How can a nanobody hold on to a surface where acidic side chains, which like water or a positive partner, sit beside exposed hydrophobic ones, which like to be covered? That is the problem posed by this leucine-rich repeat protein from Pleionea mediterranea.

Target sequence: MAALNSSVMNEIILKDAKDNDFLELAGKAIGKISTDGSNAGITDAALAVVSQIVGLQELDLEWADRITDTGLGYLSDARSLRYLDISFCKGLTSAGIDKLKSKRPDLEIES

Starting nanobody: QVQLVESGGGLVQAGDSLRLSCAASGLSLEYSRMGWFRQAPGREREFVASIFWSGTTFYGTDSVKGRFAISRDNAKNTMYLQMNSLKPEDTAVYYCAAKELLRFLGGYGYWGQGTQVTVSS

Every structure here is a prediction, and every verdict on binding is inferred from those predictions without any measurement. Numbering runs sequentially along each chain rather than following an antibody scheme. Mutations are always in the binder, and each variant is built on and compared with the best design so far.

## Variant 1: CDR2 and CDR3

Q: Binder F52 and F58 rest on target G37 and W63, F52 also on D36. In CDR3, F104 grazes the target and the G106 backbone hydrogen-bonds to target Y83. What do F52->M, F58->A, F104->V and G106->N do?

A: The variant comes out far behind in the prediction, with no reliable bound pose. Removing three aromatic rings may cost too much packing, but no single mutation can be blamed.

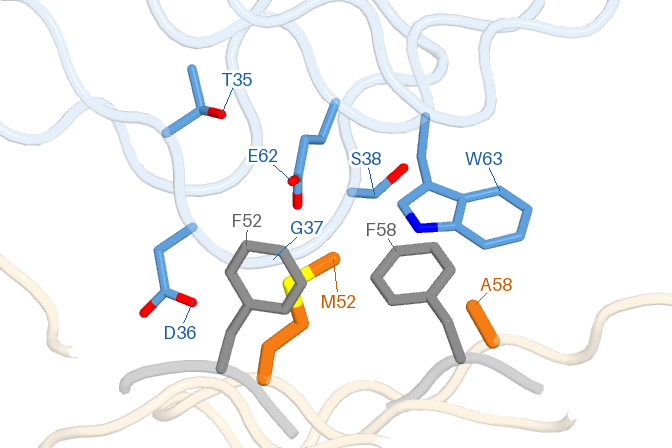
F52->M and F58->A near target D36, G37 and W63, with old side chains gray, new ones orange and target residues blue. Only one of the repeated predictions is pictured each time, with dashes for its possible hydrogen bonds; the discussion ignores those that don't recur across predictions.

## Variant 2: position 50

Q: S50 in CDR2 only brushes target W63. How does S50->R fare?

A: It is expected to be a weaker binder, and its placement on the target becomes uncertain. Arginine may be too long for this space.

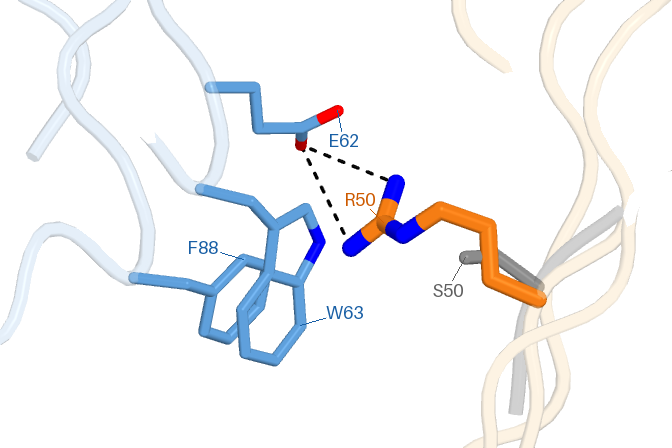
S50->R beside target E62, W63 and F88.

## Variant 3: position 58

Q: F58 lies against target G37 and W63. What happens with F58->H alone?

A: This variant comes out far ahead in the prediction and becomes the best design so far. H58 still packs on target W63 and adds a hydrogen bond to the G37 backbone. Histidine probably suits the spot by offering both a flat ring and a polar nitrogen.

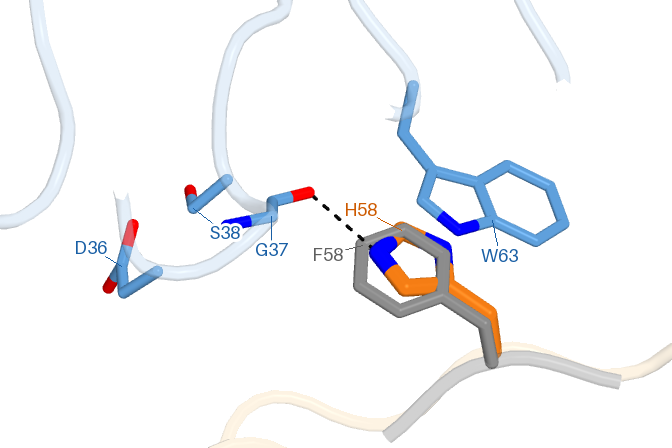
F58->H with target D36, G37, S38 and W63.

## Variant 4: hydrophobic exchanges

Q: F52 covers target D36, G37, E62 and W63, and L102 touches target E11, I13 and K32. F104 and L105 share target Y83, with L105 also on E58. What about F52->L, L102->M, F104->W and L105->A?

A: A much weaker binder is expected. L52 keeps only target D36, M102 only E11, and W104 moves to E58, while A105 hardly makes contact. Lost packing in both loops is a likely cause.

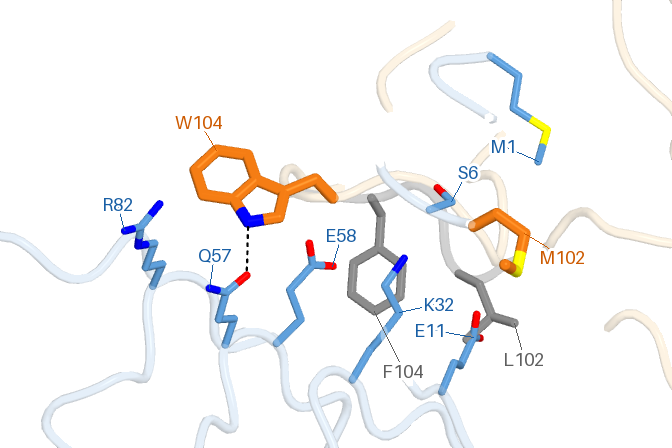
F104->W and L102->M near target E11, K32 and E58, with the old binder laid onto the new pose.

## Variant 5: position 28

Q: S28 in CDR1 has no lasting contact with the target. Does S28->T matter?

A: The prediction is about level, and S28 stays. Threonine makes no steady contact either, which probably explains the indifference.

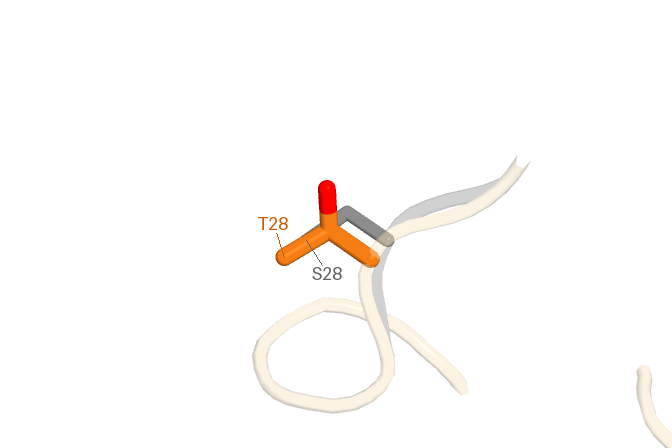
S28->T, with no target residue near enough to draw.

## Variant 6: position 56 and CDR3

Q: T56 hydrogen-bonds to target D36 and touches S38. L102 meets target E11, I13 and K32, F104 meets Y83, and L105 meets E58 and Y83. What follows from T56->V, L102->R, F104->I and L105->A?

A: The variant is expected to be a stronger binder, and all four mutations carry forward. R102 forms a salt bridge with target E11, and I104 settles against K32, E58, L59 and D60. V56 keeps target S38 and A105 keeps Y83. The new charge pair and packing may outweigh the hydrogen bonds lost, including the one to target D36, though the credit cannot be divided.

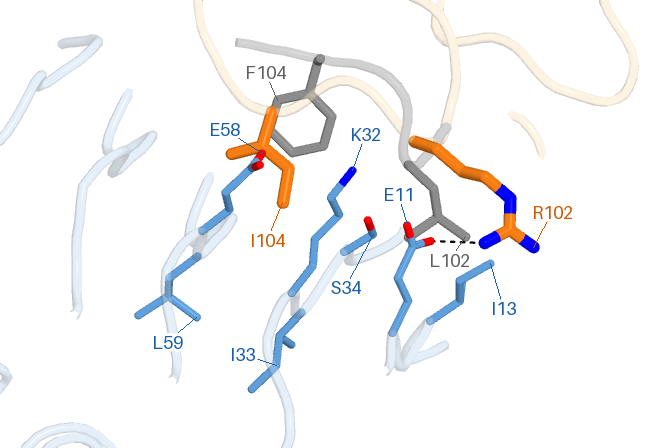
F104->I and L102->R near target E11, K32, E58 and L59.

## Variant 7: all three loops

Q: F52 spans target D36, G37, E62 and W63, and L101 sits on target I13. Binder Y31 and G106 make little or no contact. How do Y31->D, F52->S, L101->I and G106->E fare?

A: Together they come out ahead in the prediction, giving a new best design so far. S52 hydrogen-bonds to the backbone of target D36, and I101 stays on I13 while its own backbone bonds to S34. Binder K99 gains a salt bridge with target E62, as binder R33 loses one with D85. D31 and E106 have no steady contacts, so the gain more likely arises at 52 or 101.

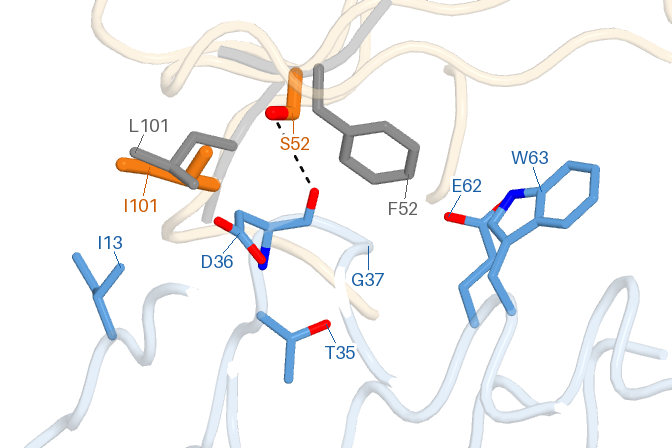
F52->S and L101->I near target I13, D36, G37 and W63.

## Variant 8: leucine at 58

Q: H58 bonds to the backbone of target G37 and leans on W63. What does H58->L do?

A: It falls behind in the prediction. Leucine touches both target residues but cannot make the hydrogen bond, and binder S52 loses its bond to target D36 too. As with phenylalanine, packing alone seems to be worth less here.

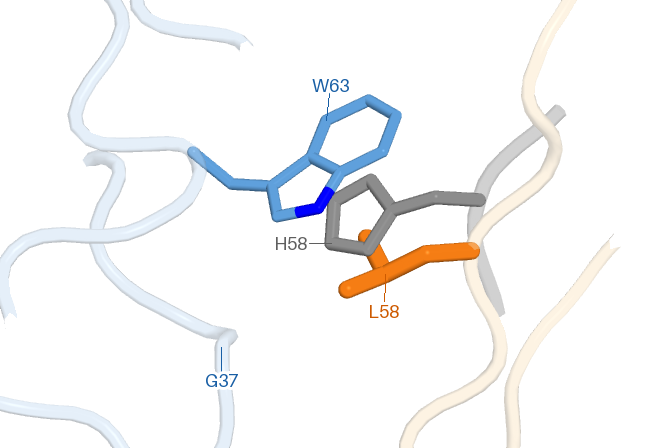
H58->L against target G37 and W63.

## Variant 9: around target I13

Q: W53 covers target I13, K15 and D36, while I101 contacts I13 and S34. V56 touches target S38, and A105 touches E58 and Y83. What comes of W53->V, V56->F, I101->E and A105->L?

A: The variant is expected to bind far more weakly. F56 and L105 keep their positions' contacts, but V53 and E101 scarcely reach the target. Uncovering hydrophobic target I13 is a plausible cause.

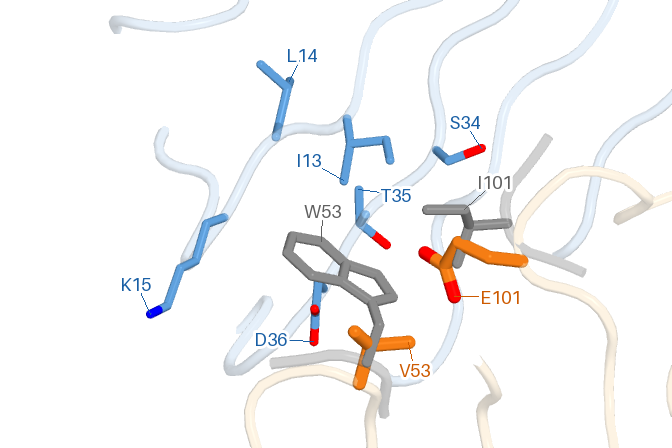
W53->V and I101->E near target I13, K15, S34 and D36.

## Variant 10: charges

Q: R33 pairs with target E62, S52 bonds to D36, Y59 skims W63, and R102 now contacts I13 and K32. What do R33->A, S52->D, Y59->L and R102->A bring?

A: The prediction puts this variant far behind. A33 has no salt bridge, A102 loses the packing on target I13, and D52 brings a negative charge close to target E62. Making the binder more negative opposite an acidic surface probably contributes.

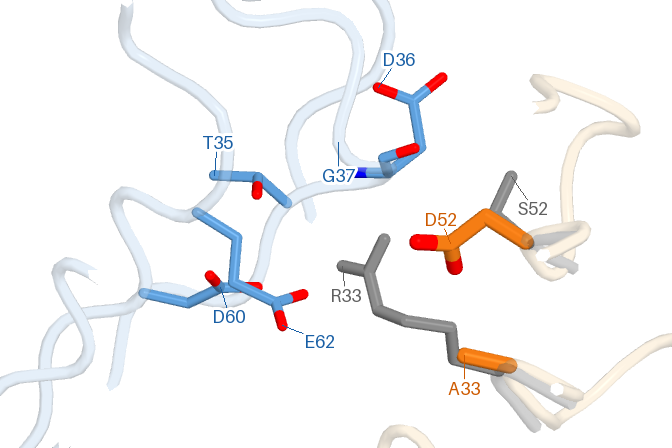
S52->D and R33->A near target D36, D60 and E62.

## Variant 11: position 52

Q: S52 touches target D36 and hydrogen-bonds to its backbone. What if S52->F restores the original ring?

A: A weaker binder is expected. F52 packs on target D36, G37 and W63, but the backbone hydrogen bond disappears, as does the salt bridge from binder K99 to target E62. This isolates serine's advantage over phenylalanine, and suggests that those polar links outweigh the ring's wider coverage.

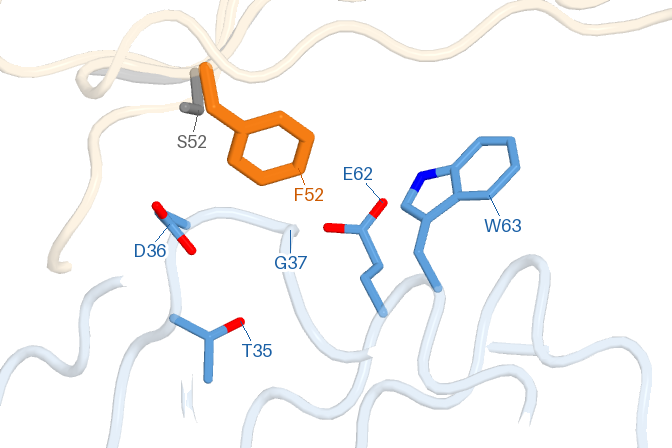
S52->F with target D36, G37, E62 and W63.

## Variant 12: smaller side chains

Q: S54 touches target K15 and hydrogen-bonds to D36, and Y59 skims W63. I101 and R102 both rest on target I13. How do S54->G, Y59->Q, I101->V and R102->I fare?

A: They come out far behind in the prediction. V101 keeps its contacts and Q59 remains peripheral, but G54 loses target D36 and I102 leaves I13. Those two losses are the likelier causes.

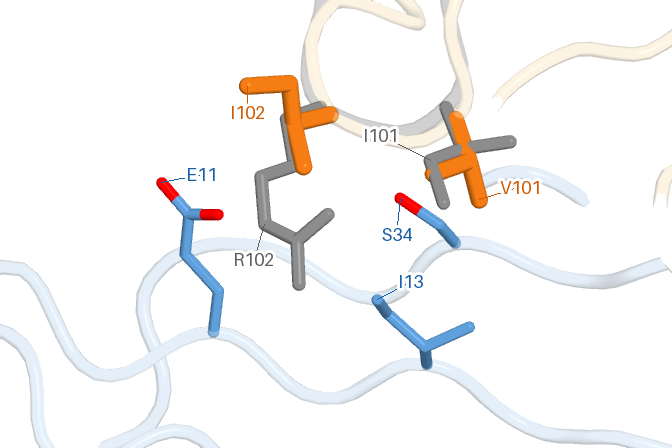
R102->I and I101->V beside target E11, I13 and S34.

## Variant 13: position 33

Q: R33 in CDR1 forms a salt bridge with target E62. What happens with R33->S alone?

A: Predicted binding is about unchanged, and R33 is kept. S33 makes no steady contact, so the bridge appears dispensable, perhaps because binder K99 also pairs with target E62. Losing it is therefore unlikely to explain variant 10 by itself.

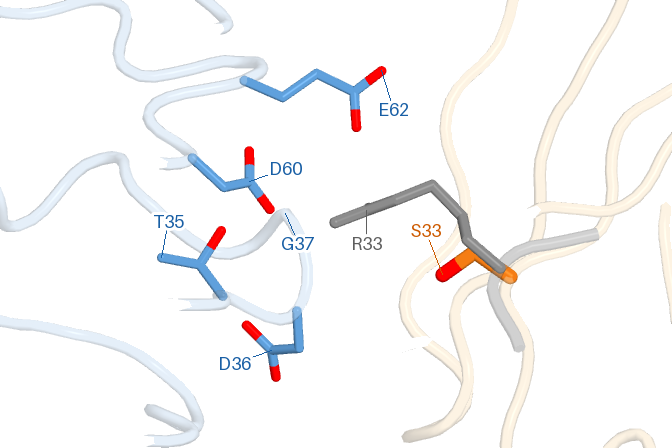
R33->S near target D36, D60 and E62.

## Variant 14: position 101

Q: I101 packs on target I13, and its backbone bonds to S34. What does I101->T do?

A: The two designs are roughly tied in the prediction, so I101 stays. T101 preserves both contacts, probably because threonine branches like isoleucine and still offers a methyl group.

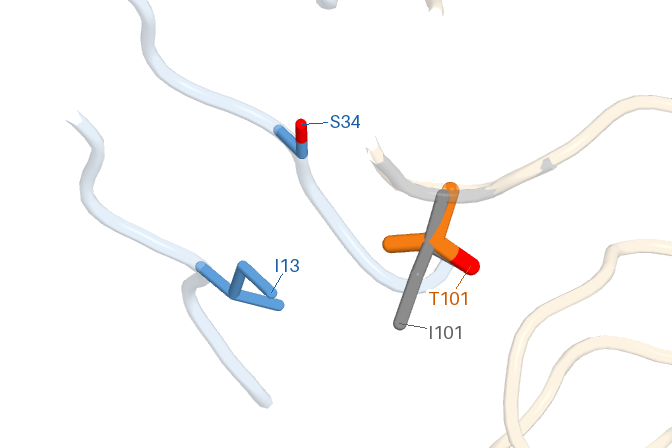
I101->T beside target I13 and S34.

## Variant 15: position 58 and CDR3

Q: H58 contacts target G37 and W63, and R102 contacts I13 and K32. I104 packs on target E58, L59 and D60 with a backbone bond to Y83, and A105 touches E58 and Y83. What about H58->Y, R102->N, I104->V and A105->V?

A: This is expected to be a much weaker binder. No trustworthy pose emerges, so contacts cannot explain the result.

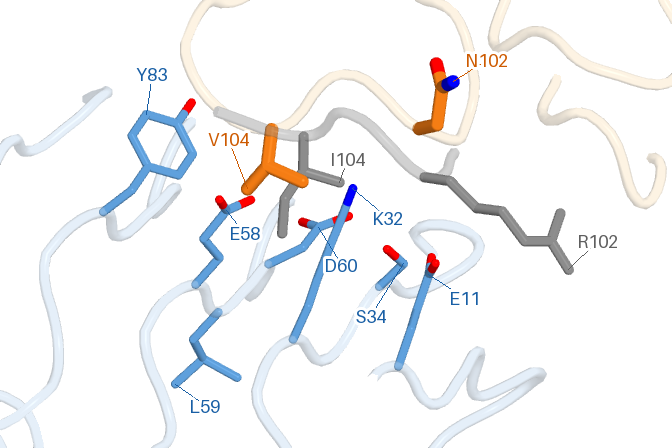
I104->V and R102->N near target E11, K32, E58 and L59.

## Variant 16: position 104

Q: I104 nestles against target E58, L59 and D60 and bonds to Y83 through its backbone. How does I104->E fare?

A: It lands far behind in the prediction. E104 gives up those interactions and sits close to the like charge of target E58. Repulsion and lost packing probably act together.

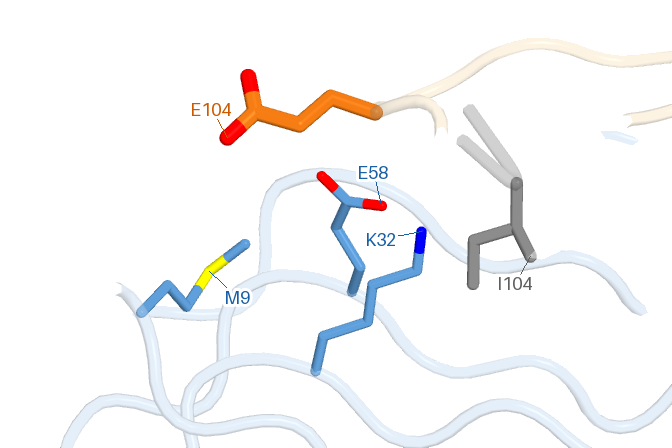
I104->E near target M9, K32 and E58, with the old binder laid onto the new pose.

## Variant 17: reshaping two loops

Q: S52 bonds to target D36, V56 touches S38, H58 contacts G37 and W63, and I104 lies on E58, L59 and D60. What results from S52->F, V56->G, H58->R and I104->F?

A: Far weaker binding is predicted, even though F104 packs broadly and R58 makes a salt bridge with target D65. Binder positions 52 and 54 lose target D36, R58 lacks the bond to G37, and G56 has no steady contact. The new interactions apparently cannot replace CDR2's hold on this target loop.

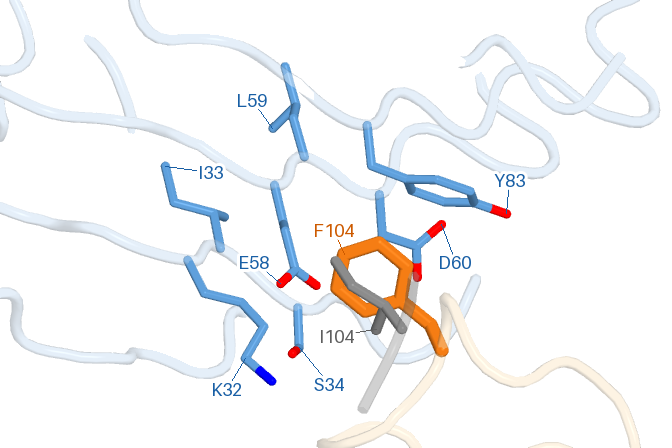
I104->F among target K32, S34, E58, L59, D60 and Y83.

## Variant 18: polar replacements

Q: S52 bonds to target D36, Y59 grazes W63, R102 contacts I13 and K32, and I104 packs on E58, L59 and D60. What do S52->D, Y59->P, R102->H and I104->S do?

A: The variant comes out behind in the prediction. H102 hydrogen-bonds to target E11 but leaves I13 and K32, D52 lacks serine's backbone bond, and S104 hardly touches the target. These losses probably outweigh the new bond.

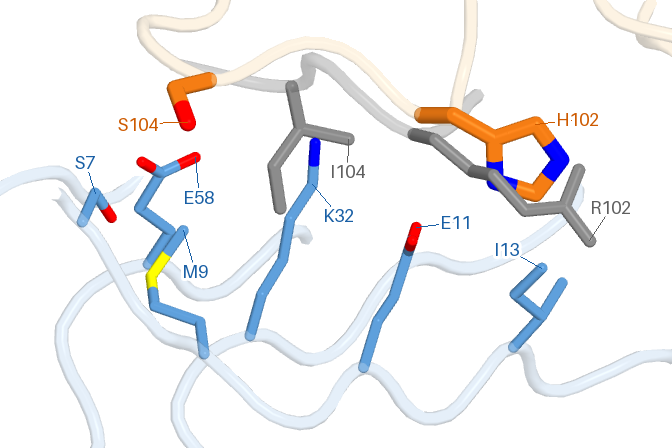
I104->S and R102->H near target E11, I13, K32 and E58, with the old binder laid onto the new pose.

## What this target wants

The best design overall is variant 7, which carries Y31->D, F52->S, T56->V, F58->H, L101->I, L102->R, F104->I, L105->A and G106->E. It comes out far ahead of the start in the prediction, with a confidently modelled interface.

Final sequence: QVQLVESGGGLVQAGDSLRLSCAASGLSLEDSRMGWFRQAPGREREFVASISWSGVTHYGTDSVKGRFAISRDNAKNTMYLQMNSLKPEDTAVYYCAAKEIRRIAEGYGYWGQGTQVTVSS

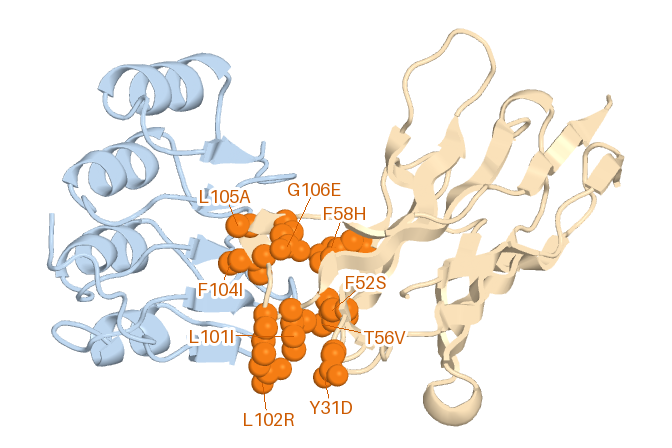
The whole final complex, with the target pale blue, the binder pale orange and side chains that differ from the start as orange spheres.

The predictions favor a CDR2 that hydrogen-bonds to the target loop at D36 and G37. Histidine at binder 58 and serine at 52 have the clearest support, with S54 adding a bond. Binder W53 covers target I13 and K15, and framework F47 covers target W63 and F88, though neither is tested alone.

In CDR3, they favor isoleucine or threonine at 101 and arginine at 102, both positions resting on target I13; the arginine's salt bridge with E11 is absent from the final model. They also favor a nonpolar side chain such as isoleucine at 104, against target E58, L59 and D60. Binder K99 pairs with target E62 and D85, while binder 33 tolerates serine.

The predictions argue against glutamate at binder 104, arginine at 50, and purely hydrophobic replacements for S52 or H58. Acidic residues at 52 and 101 also look unfavorable, although they appear only alongside other mutations.